Variants of a minibinder against a GRAM domain-containing protein

Target, a GRAM domain-containing protein from malvids: MGGLEKIYKRLFRVYDEEKLFKAYQCYLSTTAGPIAGLLFISSKKIAFCSERSIKVASSKGDLIRVHYKVSIPLCNIKGVNQSINSEKPSQKYIQVVTVDDFDFWFMGFLSYQKAFNCLEQARSLSFEQ

Starting binder: MKKYKPIKVKPADKDSKDPAFTVHFVSDDEDGNVQITIIIDLKGNVAAKDVTGDFPVFFFVSKKGKAEIFEVDENGNVSAYEEEE

Backbone model:
């Protein structure tokens, strides 16, 4: 856990009382395809960082390699939902819905149910405050 | 091929301490040519800050089940496009 916590602190802002609970390898589903990365779950937020750089186009036509990160405070998550493709049951998603109605679709978890349970538990604890 | 239409977005406060969520793009190379922080506020308004580089950057989100694309230019101006049904 210590090496993972060092990585988390390097990638994301960490508050004084924030505790990192777990990290899960997964994909963030986008219209440009799935992005492999790590989903960090802490006492304060979820935070996703792409495992590899991804290529984005500039207006000048150049391809630029960037790492993609997203940070969502738990208090701004209004829903965490399971979604399973009935035609392809191996395709399991966790949908995270923000209070302003954005949604993020995570997929490809090795331990899908554990990831969902961890996220729901972290969110529930944040509301007790 | 999916089609997108422009939509209006209102600016967020780029110095807000309480965004709904944030997205970051950071270039791999030592030149550090691209660095963008995107702030989405609790009403879904958008701002960009810490913008370096001289290109628009595009990023994809989903809102109410529809794909949205935000385009951020070198000056931090944000344009938005929404997936057509």

All structures and binding changes described here were predicted by a computational model, and none was observed experimentally.

1. The swap V23W was predicted to impair binding relative to the starting design. V23, on the binder's second strand, had packed against target Y68, and with tryptophan there the binder could not be placed reliably. The large indole probably did not fit a space suited to valine. The starting design remained the running best.

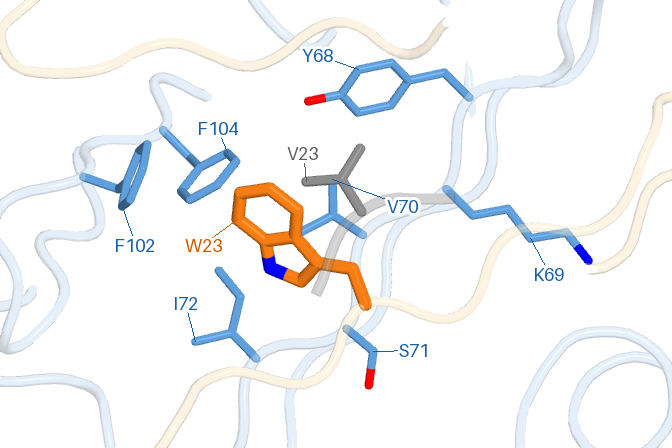
V23W near target Y68, V70 and I72, with the old side chain in gray, the new one in orange and target residues in blue. Dashes in these pictures mark polar contacts in a single prediction; the text follows the consensus of the predictions, so the two can differ.

2. For K64N, the predicted effect was negative. Binder loop residue K64 had formed a backbone hydrogen bond with target D101 and rested against it, whereas the variant's position was uncertain. Asparagine can make the same backbone bond, so the loss may have come from removing a long, positive side chain beside an acidic residue.

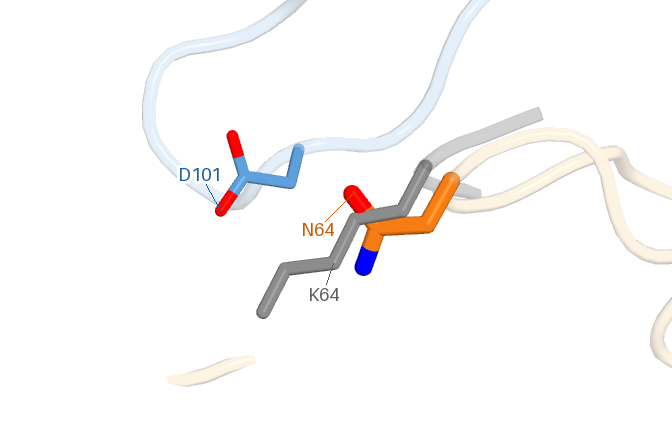
K64N beside target D101.

3. T22Y/P56H was expected to be a weaker binder than the running best. Binder T22, on the second strand, had paired its backbone with target S71, and binder loop residue P56 had lain against target S59. No trustworthy complex emerged. Either the bulk of tyrosine or the loss of proline's rigidity could have been responsible.

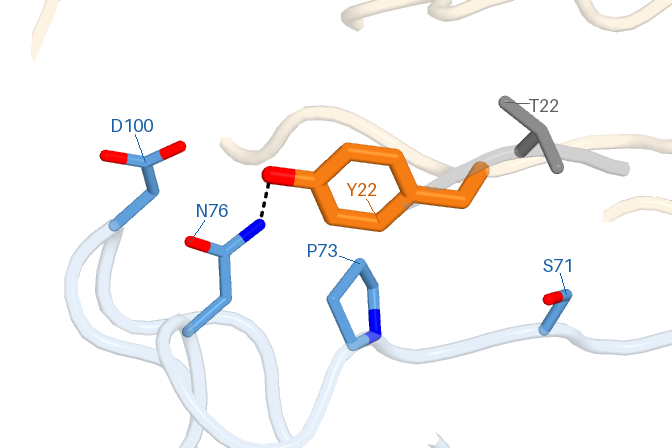
T22Y with target S71, P73, N76 and D100.

4. With L42Y/G44L/V61H/G65K, predicted binding was weaker. V61, on the binder's fifth strand, had packed against target F102. The other three made only glancing contacts: binder L42 with target N76, V99 and D100, binder G44 with target D100 and F102, and binder G65 with target D103. The new contacts could not be established. A polar histidine against F102, or crowding where the glycines had been, were plausible causes.

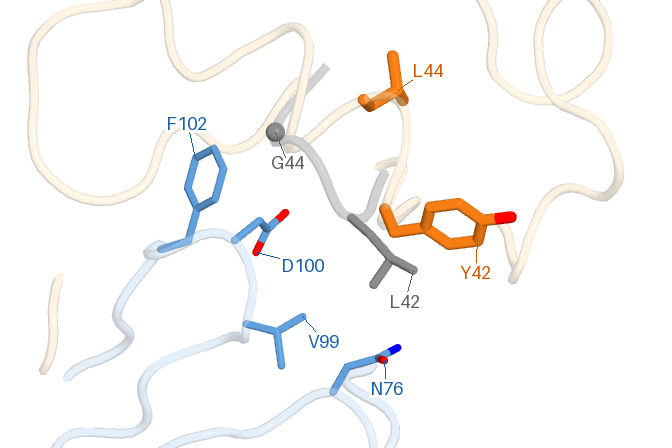
L42Y/G44L near target N76, V99, D100 and F102, with the variant laid onto the earlier design's pose.

5. F25M/L42K was predicted to improve binding and became the running best. On the binder's second strand, M25 kept the contacts that phenylalanine had made with target V66 and Y68. In the binder loop, K42 settled against target V99, which leucine had only grazed. Lysine may also have suited the negative charge of nearby target D100, although neither swap was tested alone.

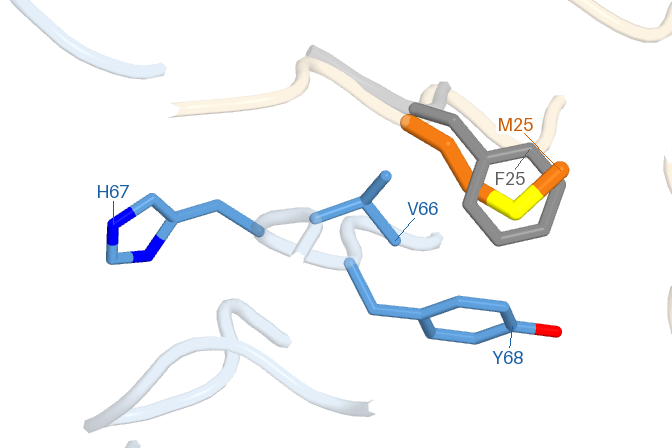
F25M with target V66, H67 and Y68.

6. D28T, made on this new running best, was expected to be a much weaker binder. Binder loop residue D28 had hydrogen-bonded to target S53, paired its backbone with target R65 and leaned on target H67. With threonine, the model found no dependable arrangement. A neutral, branched side chain presumably could not replace the carboxylate in this polar patch.

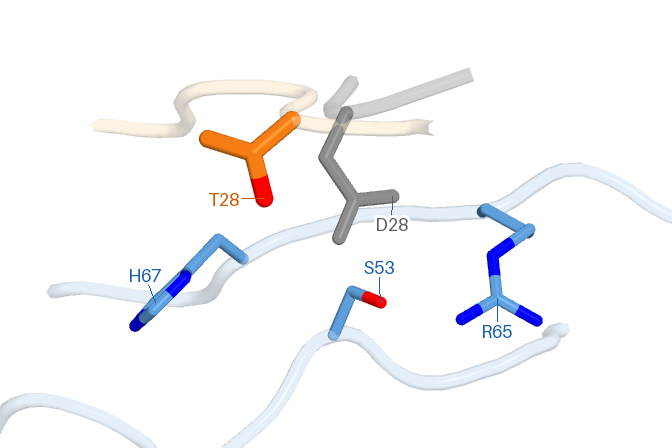
D28T among target S53, R65 and H67.

7. The predicted effect of M25V/D28G/I40V/K64R was negative, and the variant's placement was unresolved. Binder M25 had contacted target V66 and Y68, and I40, on the binder's third strand, had contacted target F102, so the smaller valines may have left gaps. Glycine removed the binder's D28 side chain from beside target S53 and H67, while arginine preserved the positive charge near target D101. The loss could not be assigned to one swap.

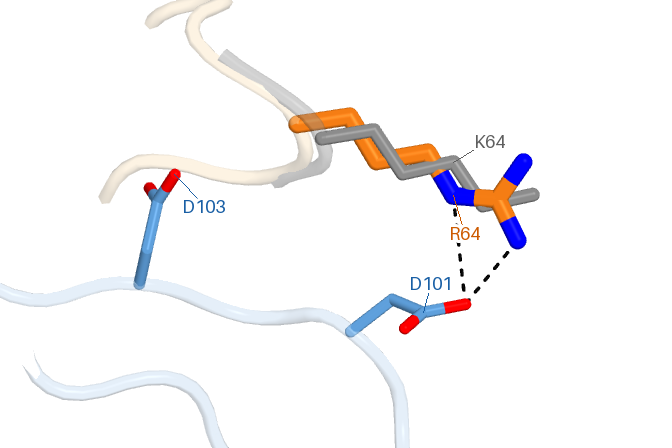
K64R beside target D101 and D103.

8. V23K was predicted to impair binding severely. Binder V23 had sat against the ring of target Y68, and the lysine variant had no reliable binding mode. Burying a charge in this nonpolar site was probably costly. Together with V23W, this suggested that the position needed a side chain both hydrophobic and compact.

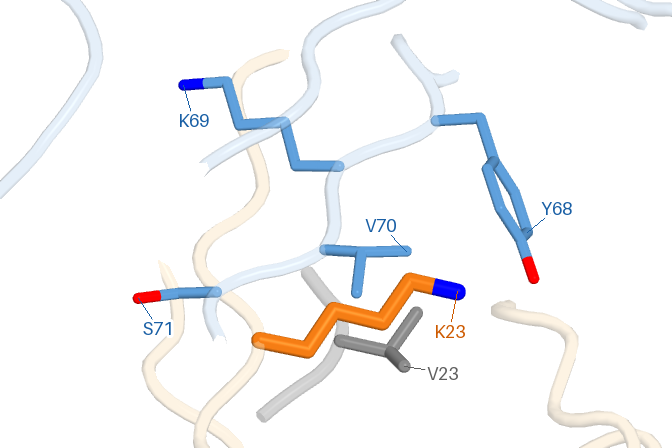
V23K with target Y68, K69, V70 and S71.

9. Predicted binding was weaker for A20S/V23I/D41Y/K42S. Binder A20 had made a backbone hydrogen bond to target N76, whereas serine bonded to target D100. Binder I23 still met target Y68, and binder Y41 only brushed target D100, as aspartate had. Serine at binder position 42 gave up lysine's packing against target V99, and binder F21 lost contact with target T98. The new hydrogen bond apparently did not offset these losses.

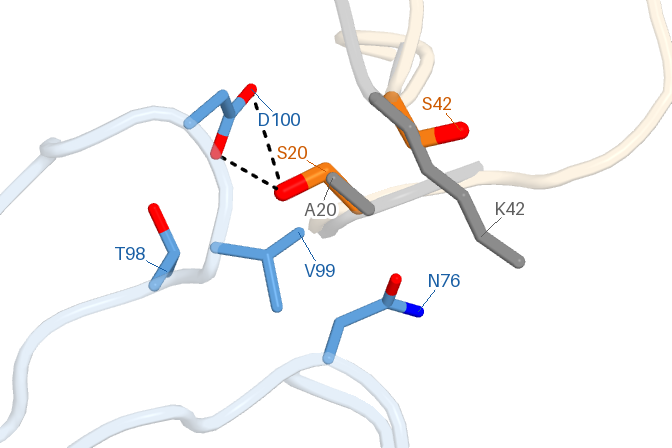
A20S/K42S with target N76, T98, V99 and D100.

10. A20W/V26I/K42Y/E68W was expected to be a weaker binder. Beforehand, the backbones of binder A20 and V26 had bonded to target N76 and H67, respectively. Binder K42 had rested on target V99, and E68, on the binder's sixth strand, had scarcely reached target F102. The variant could not be positioned with confidence, so crowding by the added aromatic rings remained only a possible explanation.

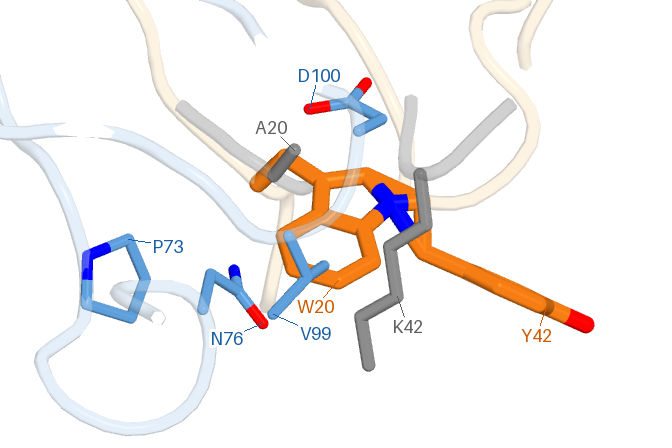
A20W/K42Y with target P73, N76, V99 and D100.

11. D41Y/F60I had a negative predicted effect. D41, on the binder's third strand, had made marginal contact with target D100, while F60, on its fifth, had packed against target A32. The model offered no convincing complex. Isoleucine may have lacked the reach of the phenyl ring, but D41Y, also present in variant 9, could have contributed.

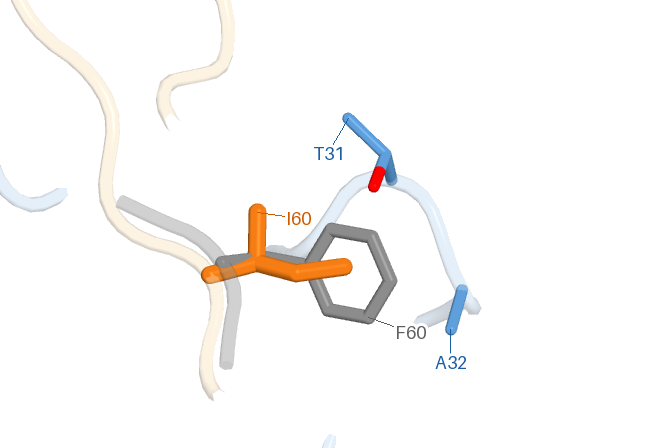
F60I beside target T31 and A32.

12. With H24E, predicted binding was much stronger, and the swap joined F25M/L42K in the running best. On the binder's second strand, histidine and glutamate alike paired their backbones with target K69 and packed against it. Elsewhere, binder G44 gained a backbone hydrogen bond to target D100, and binder K63 lost its packing against target D101. These contacts hardly explained so large a gain, but attraction between glutamate and the target's lysine was a reasonable inference.

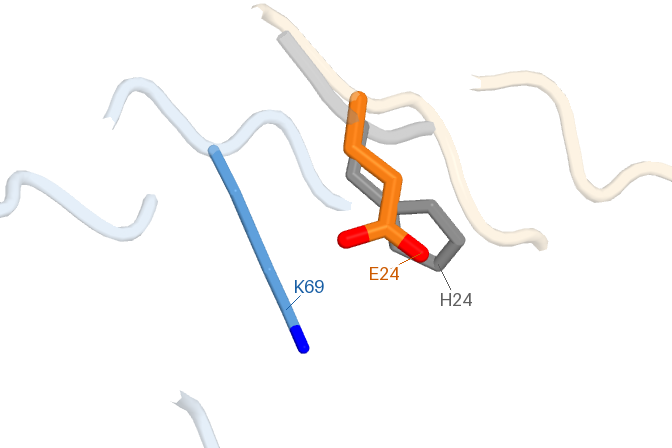
H24E beside target K69.

13. F55I/P56K left predicted binding about unchanged. In this binder loop, F55 had no consistent partner in the running best, whereas isoleucine reached target I64. Binder position 56 exchanged packing against target S59 for a backbone bond with target A57, and binder V34 gained contact with target I64. However, binder V23 lost contact with target V70, and binder G44 and F60 lost backbone hydrogen bonds to target D100 and Y68. Gains and losses may have cancelled, and neither swap was kept.

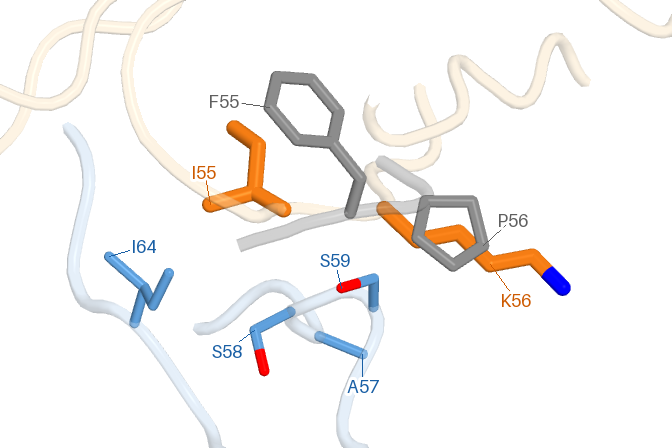
F55I/P56K with target A57, S58, S59 and I64.

14. For P56K alone, the predicted effect was roughly neutral. Lysine lay against target S59, as proline had. Binder V26, D28 and F55 picked up packing against target K69, R65 and I64, respectively, while binder S62 stopped packing against target D103. Proline therefore seemed dispensable here, but the running best stayed as it was.

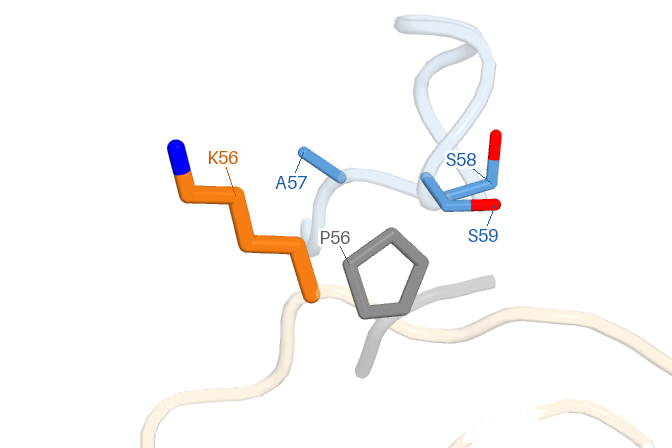
P56K near target A57, S58 and S59, with the old binder laid onto the new pose.

15. M25F/V26Y/Q35L/V61L was expected to be a stronger binder and became the running best. Binder position 25 returned to phenylalanine, still against target V66 and Y68. Binder Y26 kept the backbone bond with target H67 and added packing against target H67 and K69. Binder L61 reached target F104 as well as F102, and L35, on the binder's third strand, grazed target I64 and V66 where glutamine had made no lasting contact. Binder E24 now formed a salt bridge with target K69, binder D28 packed against target R65, and binder D54 bonded to the backbone of target K60. The binder's G44 and F60 backbone bonds were lost, as was its P56 contact with target S59. Fuller packing by the larger side chains probably helped, though no swap was isolated.

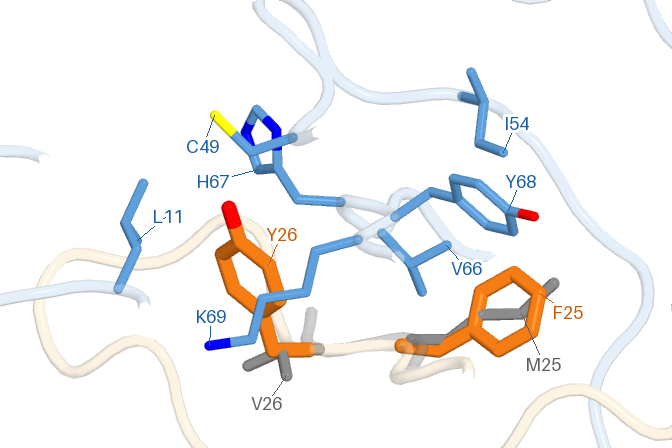
M25F/V26Y with target residues including V66, H67, Y68 and K69.

16. For F21V/D28E/D54N/V57L, the predicted effect was strongly negative. F21, on the binder's second strand, had nestled among target I72, T98, F102 and F104, but valine reached only I72 and F104. In the binder's loops, E28 kept the hydrogen bond to target S53 but lost target H67, N54 lost the bond to the backbone of target K60, and L57 kept its backbone pairing with target A57 but no longer packed against it. Binder A20 also lost its hydrogen bond to target N76, although binder A20 and K42 now packed there. An underfilled hydrophobic pocket and poorer polar contacts may both have mattered.

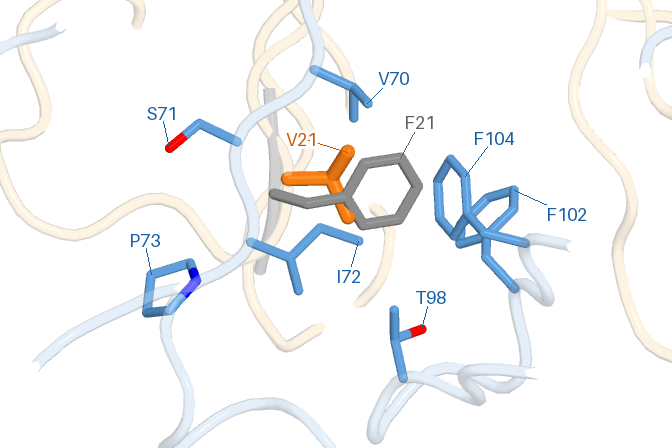
F21V among target residues including I72, T98, F102 and F104.

The best design overall was variant 15, which was expected to be a much stronger binder than the start. It carried H24E/V26Y/Q35L/L42K/V61L, with position 25 back at its original phenylalanine.

Final binder: MKKYKPIKVKPADKDSKDPAFTVEFYSDDEDGNVLITIIIDKKGNVAAKDVTGDFPVFFFLSKKGKAEIFEVDENGNVSAYEEEE

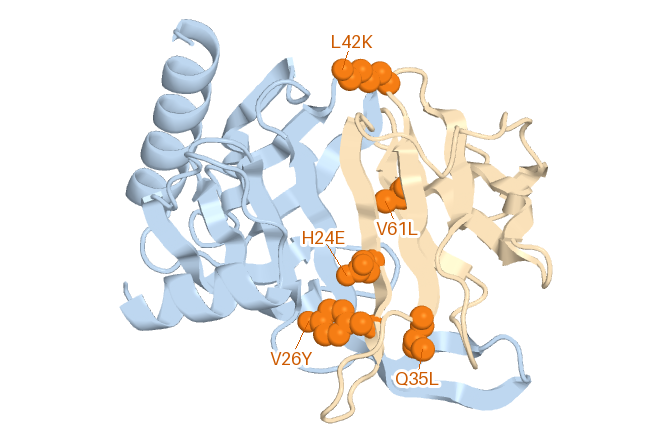
The whole final complex, with the target in pale blue, the binder in pale orange and side chains that differ from the start as orange spheres.

The predictions favored a binder that paired with the target's strands backbone to backbone: binder positions 22, 24 and 26 with target S71, K69 and H67, binder 55 and 57 with target S59 and A57, and binder 62 and 64 with target D103 and D101. On that framework, the clearest gain came from glutamate at binder position 24, facing target K69. Single swaps also supported keeping the binder's compact, nonpolar V23 against target Y68, its acidic D28 beside target S53, R65 and H67, and its basic K64 beside target D101.

Evidence from combined swaps was less direct. It favored large hydrophobic side chains, binder F21 and L61, against target F102 and F104, an aromatic binder Y26 over target H67 and K69, and binder K42 alongside target V99. Binder position 25 accommodated phenylalanine or methionine, and 56 proline or lysine. The predictions argued against great bulk or positive charge at binder position 23 and against replacing the binder's D28, and more tentatively against shrinking its F21 or adding aromatic rings near target N76, V99 and D100.